Changing an antibody Fv against a bacterial Sel1 repeat family protein

Target, a Sel1 repeat family protein (residues unprefixed): MKSATHATSLFTAIPLSLLLLAGCSSTTQQEEQLNNPDWVMEKVEEAYKKKEYERAFHLLFPVAVAGDARAQYTLGYLYHHGFGVEKDDQQAMQWIQRAAAQGHAKAIKALKNR

Starting Fv (heavy chain H:, light chain L:, each numbered sequentially): VH: QVQLQQPGAELVQPGTSVRLSCKASGYAFTPYKIHWVKQRPGQGLEWIGEIFPHDGETNYNEKFKTKATLTVDKSSSTAYMQLSSLTSEDSAVYYCTRLNVFYDSFDYWGQGTLVTVSA VL: DIQMTQSPASLSASVGETVTITCRASGNIYNLLAWYQQKQGKSPQLLVYNAKSLADGVPSRFSGSESGTQYSLKINSLQPEDFGSYYCQHLFDNPYTFGSGTKLELK

Predicted starting complex, target first:
Amino acid sequence: MKSATHATSLFTAIPLSLLLLAGCSSTTQQEEQLNNPDWVMEKVEEAYKKKEYERAFHLLFPVAVAGDARAQYTLGYLYHHGFGVEKDDQQAMQWIQRAAAQGHAKAIKALKNR
Amino acid sequence: QVQLQQPGAELVQPGTSVRLSCKASGYAFTPYKIHWVKQRPGQGLEWIGEIFPHDGETNYNEKFKTKATLTVDKSSSTAYMQLSSLTSEDSAVYYCTRLNVFYDSFDYWGQGTLVTVSA
Amino acid sequence: DIQMTQSPASLSASVGETVTITCRASGNIYNLLAWYQQKQGKSPQLLVYNAKSLADGVPSRFSGSESGTQYSLKINSLQPEDFGSYYCQHLFDNPYTFGSGTKLELK
Repeated sequence: MKSATHATSLFTAIPLSLLLLAGCSSTTQQEEQLNNPDWVMEKVEEAYKKKEYERAFHLLFPVAVAGDARAQYTLGYLYHHGFGVEKDDQQAMQWIQRAAAQGHAKAIKALKNR
Repeated sequence: QVQLQQPGAELVQPGTSVRLSCKASGYAFTPYKIHWVKQRPGQGLEWIGEIFPHDGETNYNEKFKTKATLTVDKSSSTAYMQLSSLTSEDSAVYYCTRLNVFYDSFDYWGQGTLVTVSA
Repeated sequence: DIQMTQSPASLSASVGETVTITCRASGNIYNLLAWYQQKQGKSPQLLVYNAKSLADGVPSRFSGSESGTQYSLKINSLQPEDFGSYYCQHLFDNPYTFGSGTKLELK
């Protein structure tokens, strides 16, 4: 199911306003992140390779809040393993559920294996 | 340069055990799962199992669950596979390979270790 | 367990020809499919991930496609270095099963 209509209320519960306030110092970079999720995922992979997990998390979070399914799955992965954030399986599951609702294959697998 | 370094060959006796090594270099070891793959001469590839060096969590192909034991040593960036109760059916090349988390594929492979179980 | 039915088992072709290798999954794998090339005496190398995406450094004459649970690897204008064995693999669920392989030989 590609439609997000049945899950729209879940996605709107994310505190996007707090994220935008945190990004006040660099509007150009925040616009680039939100407008170019492929670029963000490349930078996340670069950060992950270098064990820069907090940077990976901060790159992902605004794109995941904006609804990118790859970012939502990856954020859930970071929460599940405690990369860049304190391990939190409840947060991990919430993000994985959002990604799976959009048809993300690994997120669907993760829900099937619970 | 990412490398997974495996010894070239092991000659072993039936009924014994062998521990195969896979030393990783050129990347951060702990955030990438290591998978193991068997290839018998003239046959295809069989997935054995995986280990996550970060926490040591393993998942095995049921076919290999009592044959193979996967471990890691984080301090030396080395993954290990122990094969137990060796028989001639275990004579094969064994590869270690790295899972790319972002692309769900085995992007780097060791050169393989040829295990020969001889009477 | 999801099985990967790969065909053909062997294929003879000439340099410059176009060939297609197929894999059929016995269940839904959500396009989590990789293609590997294995040259004689060497380890496998990744060609395609997520059914259609080329790995870094793979020539554009390689392409992956999908239709339902059927997946294809197409090699346009074969070069001498393309001869060898090819394997598909799904990465959706344990066990991460490989296809039986296709040996691509010079005619």

All structures and effects on binding described here are predicted by a model, and none is measured in a laboratory.

1. Problem: H:Asn100 grazes target Glu45, while L:Ser53 has no stable target contact. How do H:N100D and L:S53N compare with the starting design, the first reference? Solution: The variant scores far above it and becomes the reference. H:Asp100 sits near the like-charged Glu45, L:Asn53 stays off the target, and H:Tyr32 stops packing against Tyr48. These contacts do not explain the gain, and neither change can be credited alone.

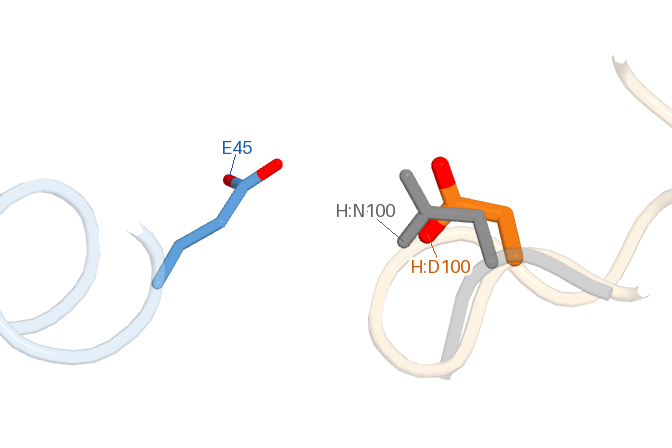
H:N100D beside Glu45, with the old side chain gray, the new one orange and target residues blue. Dashes in these pictures mark polar contacts in a single prediction; the discussion ignores those that don't recur across predictions.

2. Problem: H:Thr30 brushes Lys51 and Tyr53, and the L:Leu91 backbone hydrogen-bonds to Lys109. What do H:T30R and L:L91S do? Solution: The pair scores below the reference and is dropped. H:Arg30 finds no lasting contact, L:Ser91 keeps the backbone bond, and L:Asp93 gains a salt bridge to Lys112. Positive charge near Lys51 or lost bulk at L:91 may outweigh that bridge.

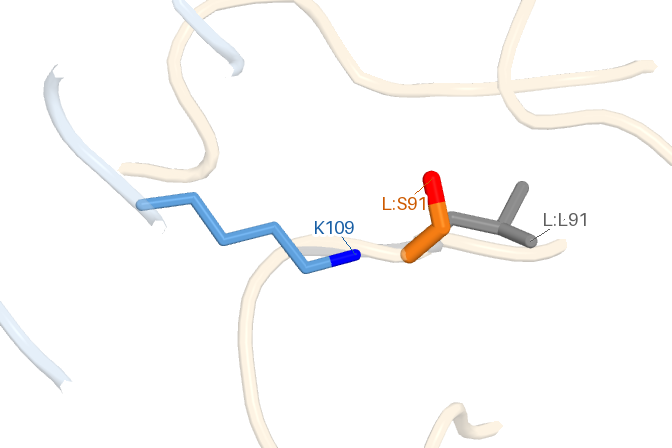
L:L91S with target Lys109.

3. Problem: L:Leu32, in CDR-L1, rests against Ala105 and Lys109. How does L:L32W fare? Solution: It scores below the reference, so leucine stays. The tryptophan lies against Lys106 instead. Some packing appears elsewhere, but Lys106 loses its hydrogen bond with the H:Val101 backbone and its packing with H:Asp104, and L:Tyr30 leaves Ile108. The large ring probably displaces its neighbours.

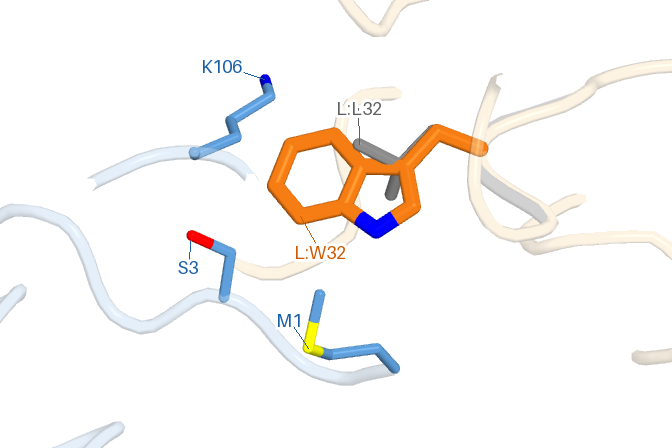
L:L32W with target Met1, Ser3 and Lys106, the old binder overlaid on the new pose.

4. Problem: L:Leu32 contacts Ala105 and Lys109, and L:Phe92 in CDR-L3 covers Ile108, Lys109 and Lys112. What follows from L:L32E with L:F92N? Solution: This variant scores far below the reference and is discarded. The model cannot place it reliably on the target. Although rich in lysine, this helical patch may need nonpolar partners for its alanine, isoleucine and lysine stems.

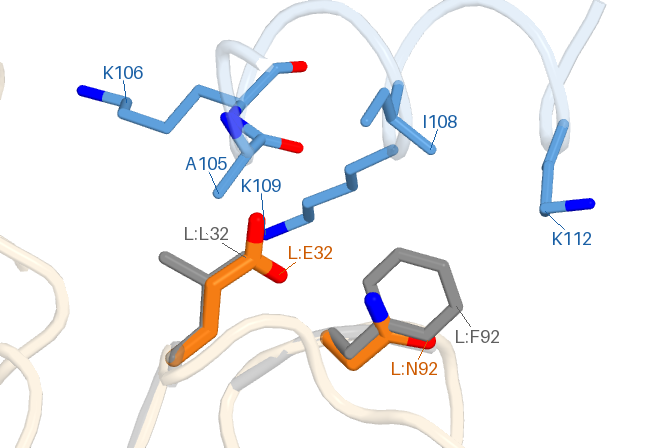
L:L32E and L:F92N overlaid on the reference pose, with target Ala105, Ile108, Lys109 and Lys112.

5. Problem: In CDR-H3, H:Phe102 lies against Glu45 and Tyr48, and H:Asp104 against Lys106. What happens with H:F102G and H:D104N? Solution: The result scores far below the reference, which stands. No dependable binding geometry emerges. Losing the ring, loosening the loop with glycine or removing a negative charge beside lysine could each contribute.

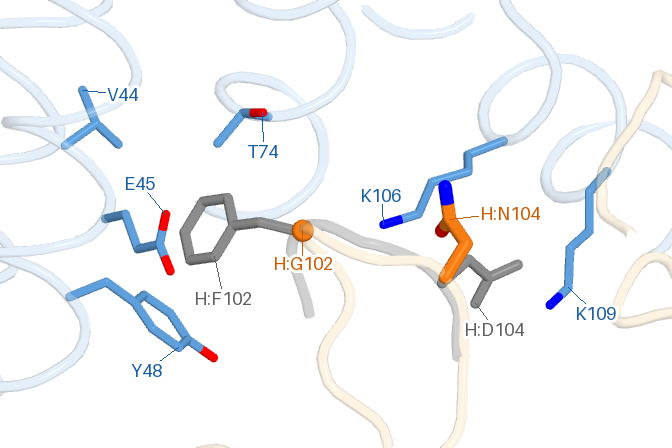
H:F102G and H:D104N overlaid on the reference pose, with target Glu45, Tyr48, Lys106 and Lys109.

6. Problem: H:Pro31 meets Tyr48 through packing and a backbone hydrogen bond, while L:Tyr30 leans on Ala105 and Ile108. Where do H:P31S and L:Y30K lead? Solution: Scoring far below the reference, the variant is set aside. Its placement is uncertain. Serine may relax CDR-H1, and lysine trades an aromatic surface for positive charge near an already positive helix.

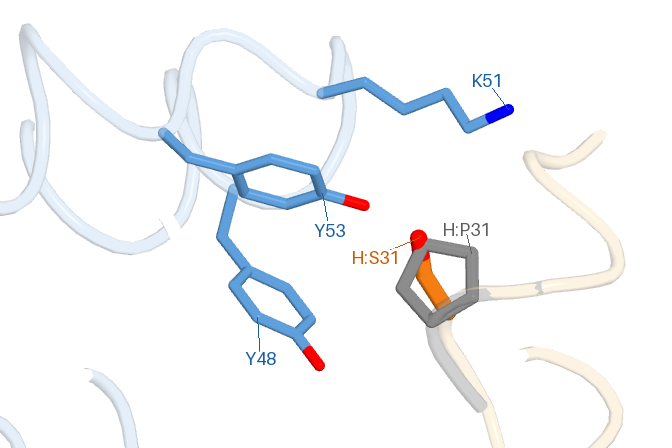
H:P31S overlaid on the reference pose, with target Tyr48, Lys51 and Tyr53.

7. Problem: H:Pro31 engages Tyr48, and H:Phe52 in CDR-H2 sits against His81 and Phe83. How do H:P31Q and H:F52K compare? Solution: They score far below the reference and are not kept. H:Gln31 hydrogen-bonds to Tyr53 and the Tyr48 backbone, but H:Lys52 only skims His81. H:His54 loses its bond to the His81 backbone, and H:Ala28 leaves Lys51. The new hydrogen bonds apparently cannot offset these losses.

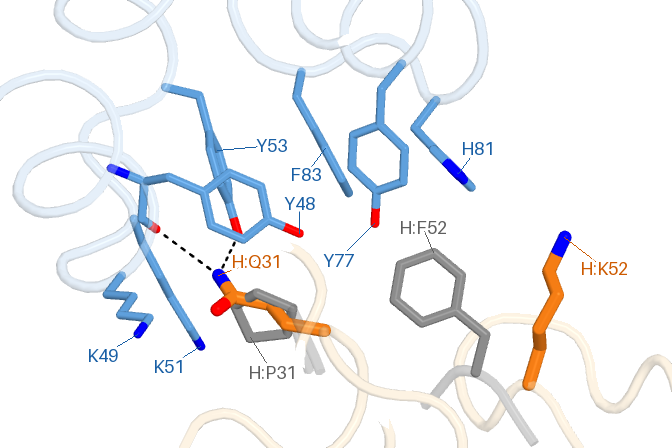
H:P31Q and H:F52K with target Tyr48, Tyr53, His81 and Phe83.

8. Problem: H:Asp104 touches Lys106, and L:Tyr30 touches Ala105 and Ile108. What is the effect of H:D104F plus L:Y30I? Solution: The reference remains, as the variant scores far below it. The model settles on no trustworthy pose. Phenylalanine cannot complement lysine's charge, and isoleucine may lack the reach of the tyrosine ring.

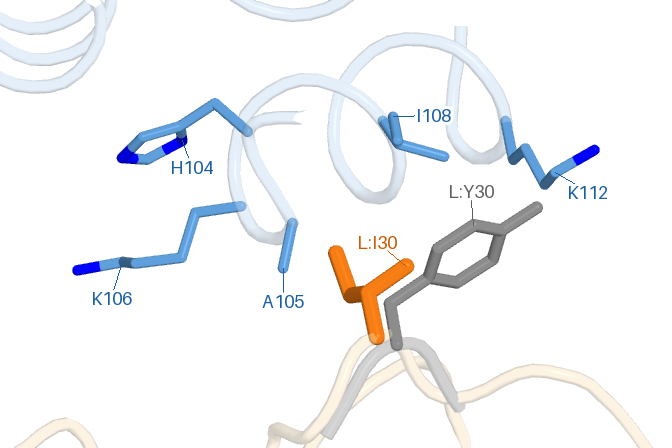
L:Y30I overlaid on the reference pose, with target Ala105, Lys106 and Ile108.

9. Problem: With H:Phe102 on Glu45 and Tyr48, and L:Tyr30 on Ala105 and Ile108, what do H:F102I and L:Y30P bring? Solution: Together they score far below the reference and are dropped. The predicted complex is too uncertain to read contacts from. Nonpolar character may not substitute for these rings, or proline may distort CDR-L1.

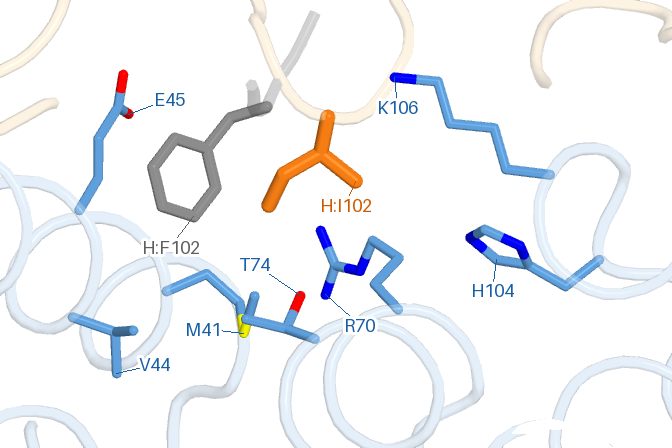
H:F102I with target residues including Val44, Glu45, Thr74 and Lys106.

10. Problem: H:Tyr32 lightly touches Lys49, and H:Phe52 packs against His81 and Phe83. What comes of H:Y32G and H:F52W? Solution: The variant scores below the reference and goes no further. H:Trp52 keeps both partners, but H:Gly32 has none, and H:Arg98 now lies near the like-charged Lys49. H:Ala28 leaves Lys51, H:Val101 leaves Tyr77, and H:His54 loses its bond to His81. Either change in size could have shifted the heavy-chain loops.

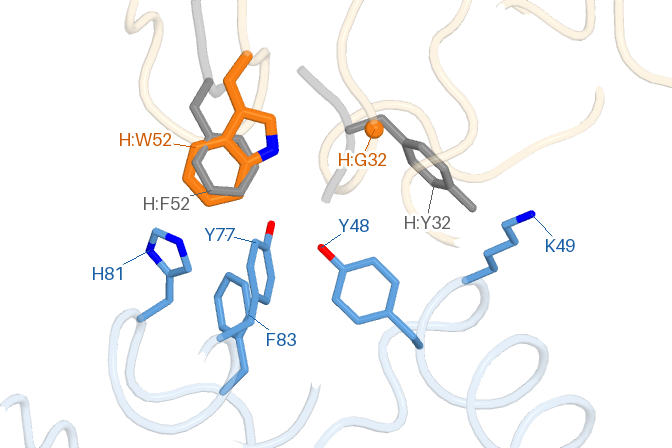
H:Y32G and H:F52W with target Tyr48, Lys49, Tyr77, His81 and Phe83.

11. Problem: L:Leu32 sits on Ala105 and Lys109, and the L:Leu91 backbone bonds to Lys109. How does the design respond to L:L32N and L:L91T? Solution: It scores far below the reference, so both leucines stay. L:Asn32 merely brushes Ala105 and Lys106, and L:Thr91 loses the bond. L:Tyr30 and L:Phe92 both leave Ile108, the latter also leaving Lys112. The smaller, polar pair seems to loosen the light chain's fit along this helix.

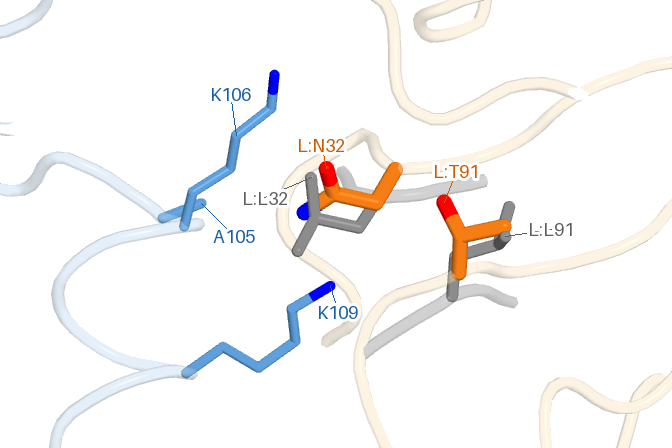
L:L32N and L:L91T with target Ala105, Lys106 and Lys109.

12. Problem: H:Asp55, in CDR-H2, makes only glancing contact with His81. What does H:D55N do? Solution: This variant scores above the reference and replaces it. H:Asn55 touches His81 just as lightly, so the contacts offer no explanation. Since the shape is nearly unchanged, removing the charge may be what helps.

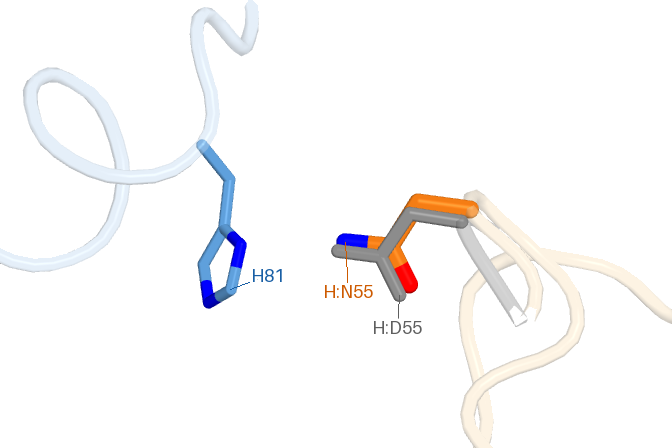
H:D55N with target His81.

13. Problem: H:Tyr32 now rests on Lys49, and L:Leu91 still bonds to Lys109 through its backbone. How do H:Y32Q and L:L91M fare? Solution: The pair scores above the reference and is carried forward. Both new residues keep those contacts. H:Phe102 gains Lys49 and leaves Val44, H:Val101 leaves Tyr77, and H:Asp100 is no longer close to Glu45. Reduced repulsion is a plausible reason, though the two changes cannot be separated.

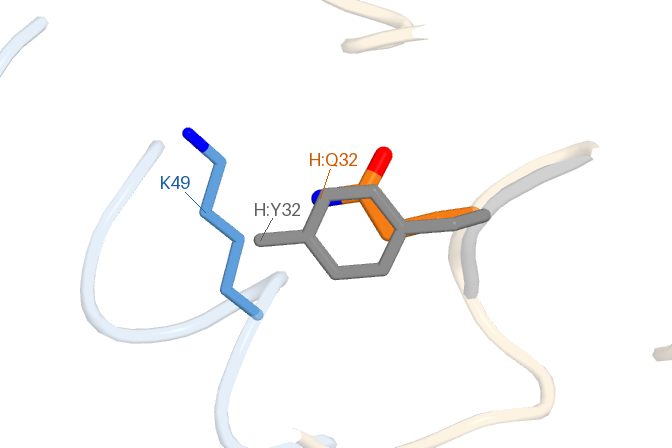
H:Y32Q with target Lys49.

14. Problem: H:Phe102 spans Glu45, Tyr48 and Lys49, while H:Asp104 forms salt bridges with Lys106 and Lys109. What about H:F102L with H:D104G? Solution: The combination scores far below the reference and is rejected. It yields no reliable pose. Glycine cannot form those bridges, and leucine probably covers the helix less well than a flat ring.

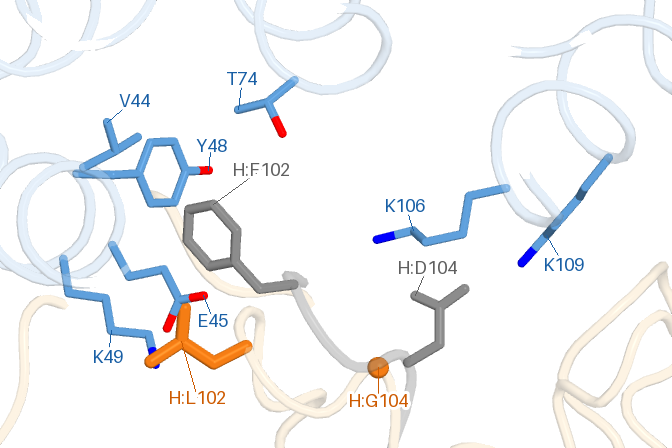
H:F102L and H:D104G overlaid on the reference pose, with target Glu45, Tyr48, Lys49, Lys106 and Lys109.

15. Problem: H:Thr30 grazes Lys51 and Tyr53, and L:Tyr96 in CDR-L3 presses on Lys109. What results from H:T30V and L:Y96W? Solution: Neither is kept, because the variant scores far below the reference. H:Val30 has no stable contact, L:Trp96 scarcely reaches Lys109, and H:Gln32 leaves Lys49, although H:His54 gains a bond to the His81 backbone. Poorer packing at both lysines may be responsible.

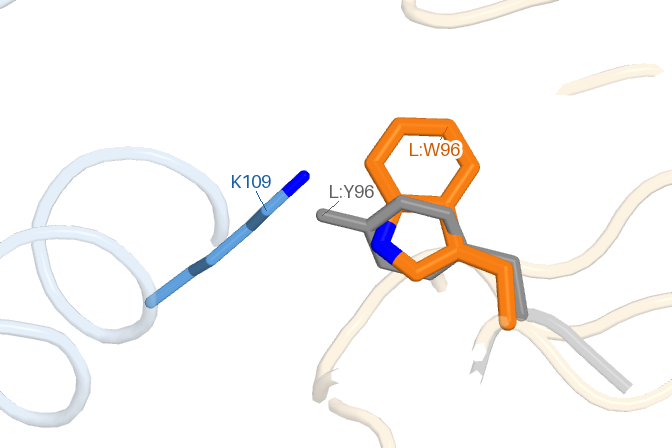
L:Y96W with target Lys109.

16. Problem: L:Met91 hydrogen-bonds to Lys109 through its backbone. How does L:M91W compare? Solution: It scores about level with the reference, and methionine stays. L:Trp91 makes the same bond, which likely tolerates the swap because it does not use the side chain.

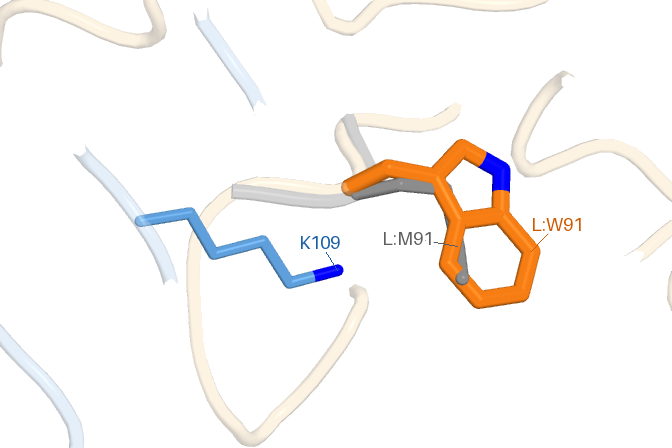
L:M91W with target Lys109.

The best design carries H:N100D, L:S53N, H:D55N, H:Y32Q and L:L91M. It scores far above the start, and its interface is predicted with confidence.

Final Fv: VH: QVQLQQPGAELVQPGTSVRLSCKASGYAFTPQKIHWVKQRPGQGLEWIGEIFPHNGETNYNEKFKTKATLTVDKSSSTAYMQLSSLTSEDSAVYYCTRLDVFYDSFDYWGQGTLVTVSA VL: DIQMTQSPASLSASVGETVTITCRASGNIYNLLAWYQQKQGKSPQLLVYNAKNLADGVPSRFSGSESGTQYSLKINSLQPEDFGSYYCQHMFDNPYTFGSGTKLELK

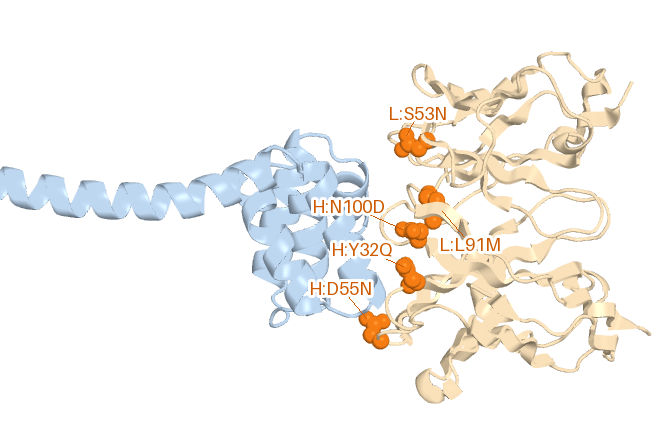
The whole final complex, target pale blue and binder pale orange, with side chains that differ from the start as orange spheres.

The predictions favor aromatic and nonpolar packing on three target patches, with acidic residues placed beside lysines. Around Glu45, Tyr48 and Lys49, H:Pro31, H:Val101 and H:Phe102 supply packing, H:Tyr103 hydrogen-bonds to Glu45, H:Gln32 rests on Lys49, and H:Asp100 forms a salt bridge with that lysine in the final model. At His81 and Phe83, they favor the rings of H:Phe52 and H:His54, with neutral asparagine over aspartate at H:55. Along the helix from Ala105 to Lys112, they favor the charge of H:Asp104, the rings of L:Tyr30, L:Phe92 and L:Tyr96, and a medium-sized nonpolar residue at L:32. Leucine, methionine and tryptophan all appear acceptable at L:91.

The predictions argue against tryptophan at L:32. They also disfavor polar residues there, removing the rings at H:52, H:102, L:30 or L:92, and neutralizing H:Asp104, though these lessons come from paired changes and each position's share is uncertain.